Designing an antibody Fv against an Arthrobacter STAS/SEC14 domain protein

How can an antibody grip a surface that mixes proline-rich loops with polar helices and charged side chains? This site on an Arthrobacter STAS/SEC14 domain-containing protein offers nonpolar rings to cover, beside polar groups that are costly to bury without partners. All structures and binding effects here are computed predictions, not measurements.

Target: MDGQPQVTDVEAFTAGMRGSILWVKWSSSATVSEDMAVALIERADQICPNLCPPMLVELNGMVSLARGALHYFATGLNIAALALVGPSAVDRTLSQYFRQVHEPPFPTRHFEDHDEARAWLTNHPHSA

Starting Fv: VH: EVQLVESGAEVKKPGASVKVSCKASGYTFDDFNMHWVRQAPGQRLEWMGWIQPDEGGTKYSQKFQDRVTITRDTSASTAYMELSSLRSEDTAIYYCARYYEEATDGQPLRPSPALGYWGQGTLVTVSS VL: QSALTQPASVSGSPGQSITISCTGTSSDIGLYNFVSWFQQHPGKAPKLMLYDVSKRPSGVSSRFSGSKSGNTASLTISGLQAEDEADYYCSSYASNPPTVFGGGTKLTVL

In silico complex, binder last:
Amino acid sequence: MDGQPQVTDVEAFTAGMRGSILWVKWSSSATVSEDMAVALIERADQICPNLCPPMLVELNGMVSLARGALHYFATGLNIAALALVGPSAVDRTLSQYFRQVHEPPFPTRHFEDHDEARAWLTNHPHSA
Amino acid sequence: EVQLVESGAEVKKPGASVKVSCKASGYTFDDFNMHWVRQAPGQRLEWMGWIQPDEGGTKYSQKFQDRVTITRDTSASTAYMELSSLRSEDTAIYYCARYYEEATDGQPLRPSPALGYWGQGTLVTVSS
Amino acid sequence: QSALTQPASVSGSPGQSITISCTGTSSDIGLYNFVSWFQQHPGKAPKLMLYDVSKRPSGVSSRFSGSKSGNTASLTISGLQAEDEADYYCSSYASNPPTVFGGGTKLTVL
């Protein structure tokens, strides 16, 4: 009879390539800590070594975000552009705060619809 | 190629205002912040502020925040910097500048928080 | 510290190497790997020579190299040439303001 392993690591996000876009989806209950920001950055580098892809992030109603996490994203992501996807006014406000306060070097834009986000990323001069 | 072309030299009296324009070409104007930097004769470069062209958000240096206004016209791909209440110490060359991207054929571009593209500079002389 | 510290001047002879230092703080150079170096000839806009500490833009000679240790970044120019005579500025990404500049170094080629 198996002892089912205790699931102690709840995956906070999924990440993978969809065409030329690095696609990330946060868990709906995620609290984005500085450690999770580092984990995403490291995962992106593992998926796309020596590449600088456009990135799409589904915010998916995440619960909270550590102030330091955004700074790690702005300075640590090796990406050509960032689309932040989320349906709410809070998601748009998060995007503007990120751009105003943390000043990422890559183009950053908020979308409510991931099809619009994908179109913007595909037509951006940074896509390969 | 990215090009930033500034308006011509200006001569102003103390107490006046000046508005310098910066027309951008060779990239999607809305995607990158436009920075303004000045250099008085024989002095260091001073960061004055930036504008987010897509949404119009701005950030100003504490030194200039009471006198500087940065705006844009997205349909003209043009940013503007207006400095009011001019004094003789405002005599300087005023530059617009944008963050660098390494451009290589067939490779994703990597943005950097380094001011890599500069206008030719606008000399503003303030004299009584 | 709201500005980076550079020596006021350095000099060298053609063919030699020189190094220009740029000292900041743990809030800029010591924290980030986003140091830039600019060459400025009289009457010209600054030209980006290095970014991200040690990377060269397309068209910049491999004679220009960069490094950092702790709070200090360095620009090294090897094989010094007459046209290298210019002012050199460092800058670093920072949180607020987003860019801090050094005071500049006049390089003289003797």

Numbering is sequential along each chain. Antibody residues are marked VH or VL, and unmarked residues are the target's. Each trial is compared with the reference, the best design so far.

Q: VL Y93, in CDR-L3, rests against H71 and T75 and hydrogen-bonds to the H102 backbone. Is the binder improved by VL Y93F?

A: It appears not; predicted binding worsens. Phenylalanine only grazes H102 and E103. Removing the hydroxyl removes the backbone hydrogen bond, which probably anchors this position.

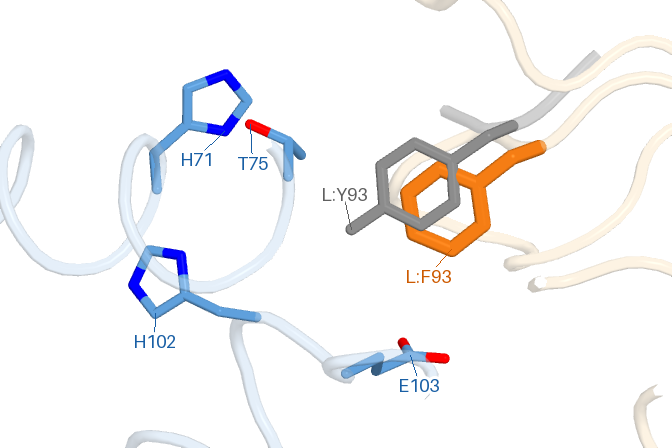
VL Y93F near H71, T75, H102 and E103, with the old side chain gray, the new one orange and target residues blue. In every panel, a dashed line is a polar contact in that particular model; the text follows the consensus of the predictions, so the two can differ.

Q: VH Q52, in CDR-H2, lies against R99. Does VH Q52L make the binder stick better?

A: No, predicted binding is far worse, and the variant finds no reliable placement on the target. Leucine may be a poor neighbour for a charged arginine that a polar amide can accommodate.

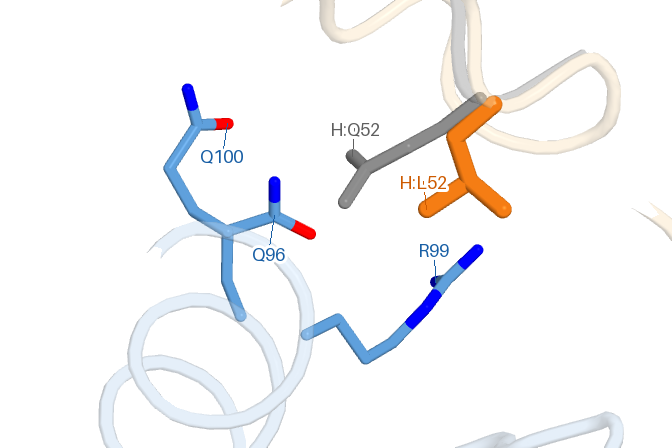
VH Q52L laid onto the reference pose, near Q96, R99 and Q100.

Q: VH E101, in CDR-H3, touches H126 and hydrogen-bonds to it. Is VH E101S a favourable change?

A: Yes, it is predicted to be favourable and joins the reference. Serine makes no lasting target contact, and VL Y93 leaves T75, so contacts do not explain the gain. Perhaps a small neutral residue is easier to accommodate beside the target's tail.

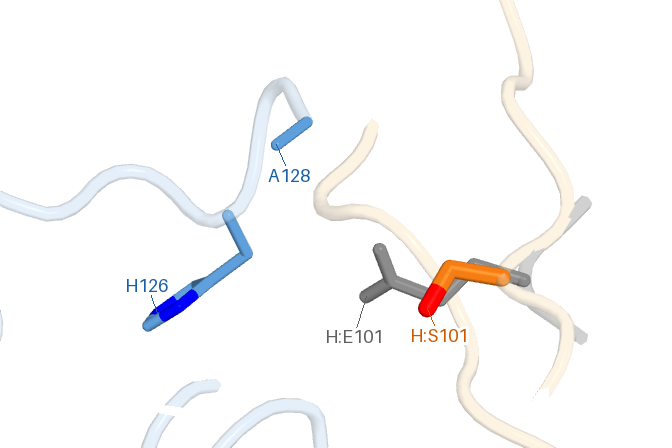
VH E101S near H126 and A128.

Q: VH W50, at the edge of CDR-H2, covers Q100 and E103. Does the VH W50P variant lose affinity?

A: Yes, predicted affinity falls sharply. Proline touches only E103. VH R110 trades its hydrogen bond with N78 for the L77 backbone, VH L109 leaves H126, and VL Y93 gains H71 and T75. Proline probably cannot replace the broad indole surface and may distort the backbone.

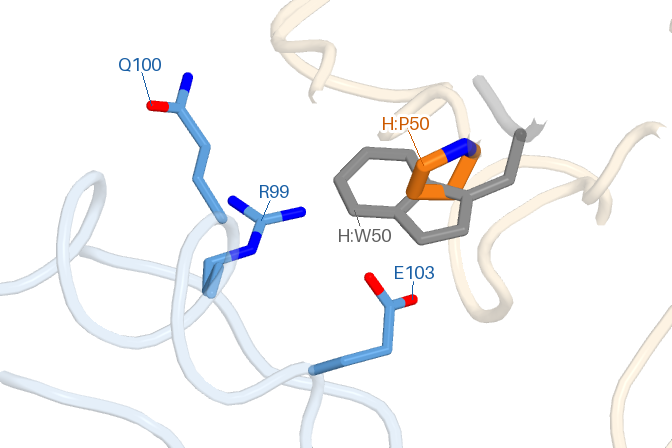
VH W50P near R99, Q100 and E103.

Q: VL N33, in CDR-L1, has no persistent contact with the target. Is the binder improved by VL N33D?

A: It appears not; modelled binding weakens. Aspartate also stays clear of the target, while VH P108 picks up C52. These contacts leave the loss unexplained, though the added charge might unsettle the loop.

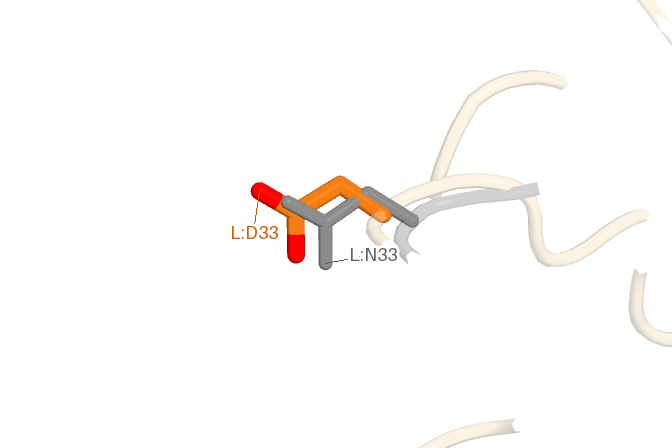
VL N33D, with no target residue close enough to draw.

Q: VH Y99, in CDR-H3, sits against P105. Does VH Y99W tighten the binder's hold?

A: No, predicted binding is worse. Tryptophan still meets P105, but VH Q52 leaves R99 and VH R110 loses its hydrogen bond to N78. The larger ring may push neighbouring parts of the interface out of position.

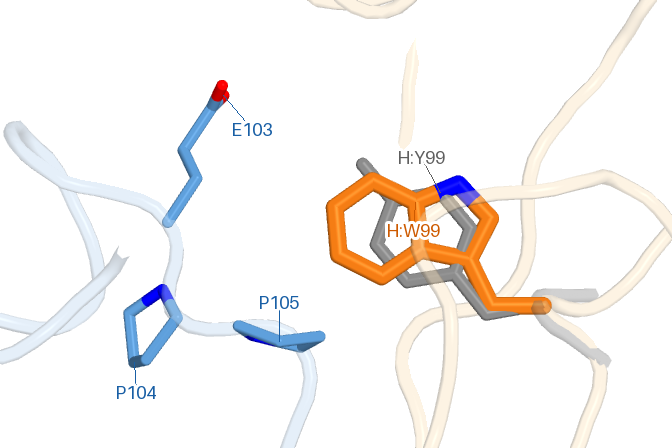
VH Y99W near E103, P104 and P105.

Q: VH P111, in CDR-H3, nestles against A80, P105 and F106. Would VH P111F be favourable?

A: No, it is predicted to be strongly unfavourable, with no dependable bound arrangement. A compact proline likely both fits this nonpolar patch and shapes the loop, whereas phenylalanine adds bulk and frees the backbone.

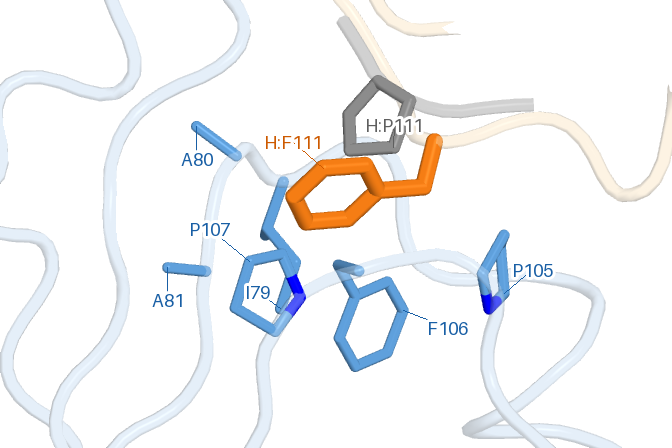
VH P111F laid onto the reference pose, near I79, A80, A81, P105, F106 and P107.

Q: The reference still has VH Y99 against P105. Does the VH Y99F variant lose affinity?

A: No, it gains predicted affinity and becomes the reference. Phenylalanine contacts both E103 and P105; VL Y93 regains T75, while VH L109 leaves H126. A ring without the hydroxyl seems to settle better into a space that tryptophan may overfill.

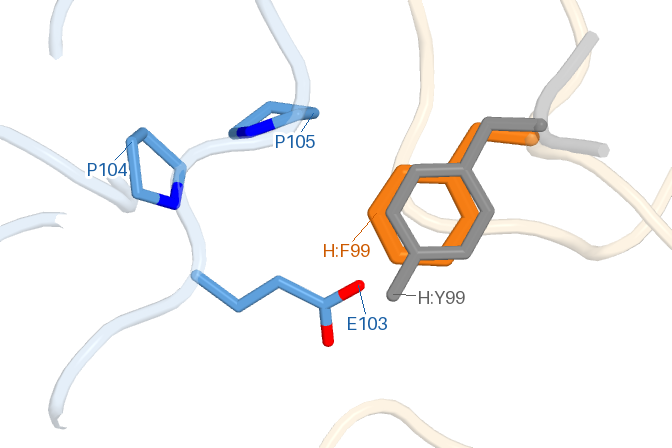
VH Y99F near E103, P104 and P105.

Q: VH S101 now only brushes S127. Is the binder improved by VH S101F?

A: It appears not; predicted binding worsens greatly. This is despite phenylalanine reaching P125 and VH E55 gaining a salt bridge with R92. Since serine outperforms both glutamate and phenylalanine, a small side chain seems to suit this position.

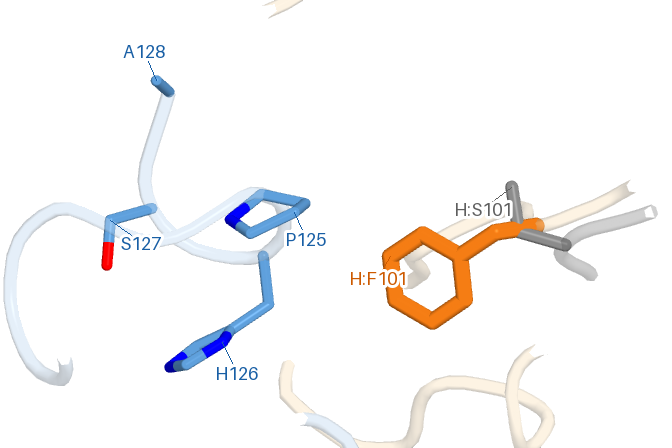
VH S101F near P125, H126, S127 and A128.

Q: VH F99 lies against E103 and P105. Does VH F99A help the binder stick?

A: No, computed binding is much worse, and the model cannot place the variant with confidence. A methyl group probably leaves a gap over P105. Of the residues tried here, phenylalanine appears the best fit.

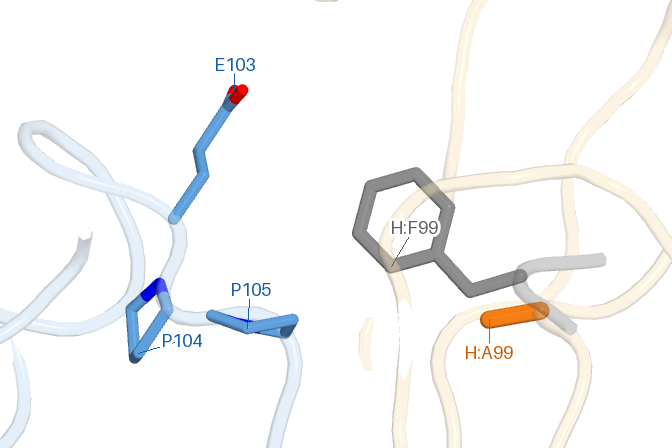
VH F99A near E103, P104 and P105.

Q: VL F34, in CDR-L1, leans on T75. Is VL F34Y a favourable change?

A: No, the prediction is unfavourable. A hydrogen bond to the T75 backbone replaces the packing. It may not repay the lost nonpolar contact and the cost of stripping water from the hydroxyl.

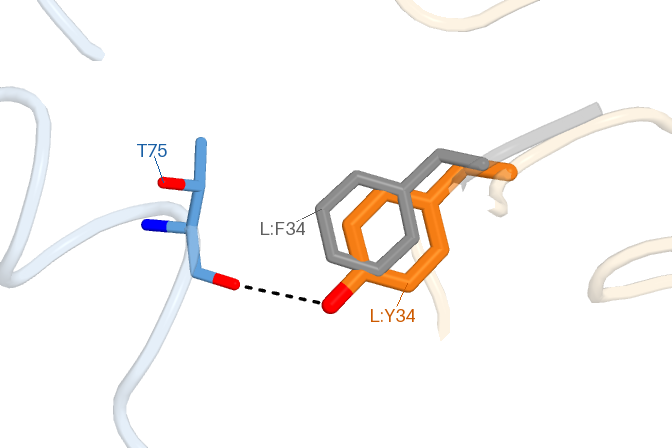
VL F34Y near T75.

Q: VH T28, in CDR-H1, just skims P125. Does the VH T28V variant lose affinity?

A: No, predicted affinity is about the same, and the change is not kept. Valine meets H124, and VH L109 reaches A128. This peripheral position seems to accept either of these similarly shaped residues.

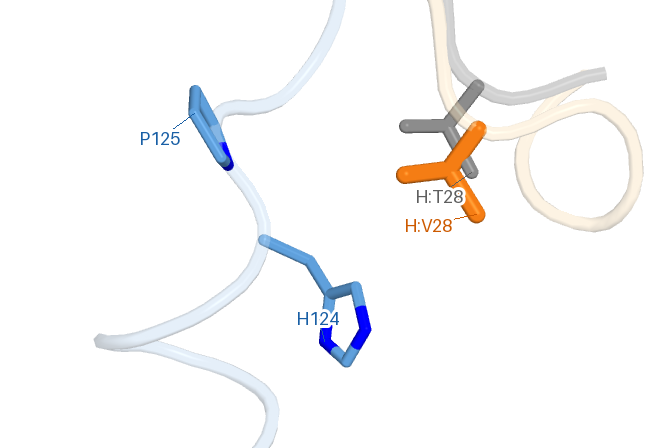
VH T28V near H124 and P125.

Q: VH T58, in CDR-H2, makes a backbone hydrogen bond with Q100. Is the binder improved by VH T58S?

A: It appears not; predicted binding hardly moves, and threonine stays. The backbone bond survives, presumably because it does not need the methyl group. VH Q52 adds a hydrogen bond to Q96 and VH P108 meets C52, without evident benefit.

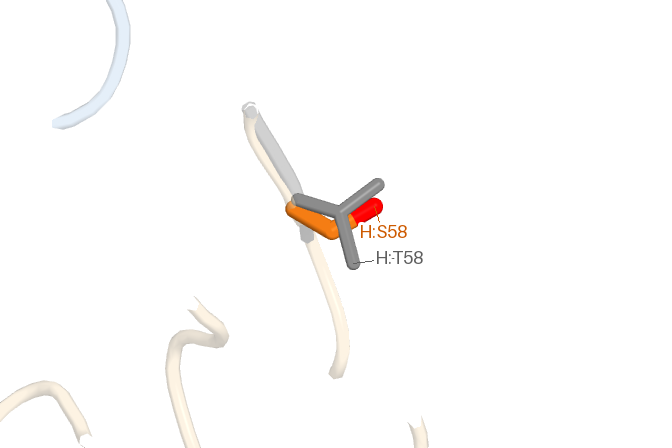
VH T58S, with no target residue close enough to draw.

Q: VH R110, in CDR-H3, lies along C52 and N78 and hydrogen-bonds to the L77 backbone. Does VH R110Y strengthen binding?

A: No, predicted binding drops steeply, and no convincing complex emerges. Arginine's flexible chain can carry hydrogen-bond donors to backbone carbonyls, a reach that a rigid ring probably cannot reproduce.

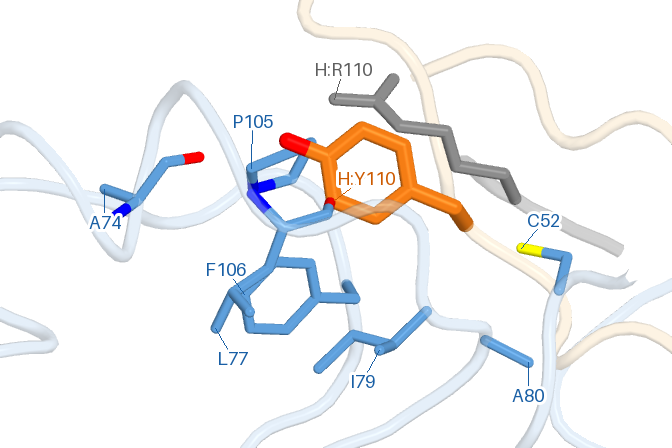
VH R110Y laid onto the reference pose, near C52, A74, L77, I79, A80, P105 and F106.

Q: VL Y93 contacts T75 and hydrogen-bonds to the H102 backbone. Would VL Y93K be favourable?

A: Yes, it is predicted to be favourable and is carried forward. Lysine keeps the H102 bond, though its position no longer packs against T75 and VH R110 leaves C52. Together with the phenylalanine result, this suggests that a donor matters more than a ring, and a charged donor may suit the carbonyl especially well.

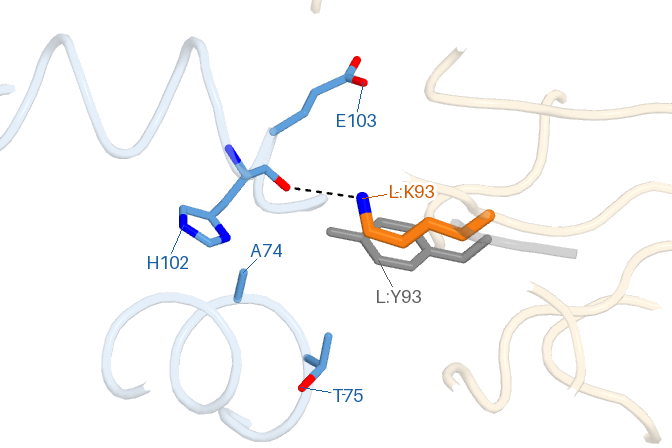
VL Y93K near A74, T75, H102 and E103.

The best design combines VH E101S, VH Y99F and VL Y93K. It is predicted to bind far better than the starting Fv, with a confidently modelled interface.

Final Fv: VH: EVQLVESGAEVKKPGASVKVSCKASGYTFDDFNMHWVRQAPGQRLEWMGWIQPDEGGTKYSQKFQDRVTITRDTSASTAYMELSSLRSEDTAIYYCARFYSEATDGQPLRPSPALGYWGQGTLVTVSS VL: QSALTQPASVSGSPGQSITISCTGTSSDIGLYNFVSWFQQHPGKAPKLMLYDVSKRPSGVSSRFSGSKSGNTASLTISGLQAEDEADYYCSSKASNPPTVFGGGTKLTVL

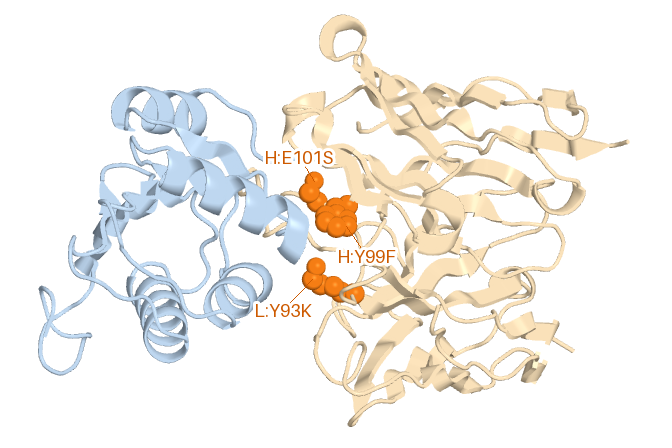
The whole final complex, with the target pale blue, the binder pale orange and side chains that differ from the start as orange spheres.

What does this target want from a binder? The predictions favour close nonpolar packing around P105 and F106, from a plain aromatic ring at VH F99 and a compact proline at VH P111. They favour broad coverage of Q100 and E103 by VH W50, an unmodified phenyl ring at VL F34 against T75, and long donors at VL K93 and VH R110, which end up bonding to the H102 and T75 backbones. Near R99 they favour polar VH Q52; VH D54 and VH E55 supply salt bridges there, though neither is varied.

The predictions favour keeping VH position 101 small, while VH positions 28 and 58 tolerate the conservative changes tried. They argue against enlarging VH F99 or VH P111, shrinking VH W50 or VH F99, making VL N33 acidic, and trusting an extra hydrogen bond or contact to bring a gain by itself.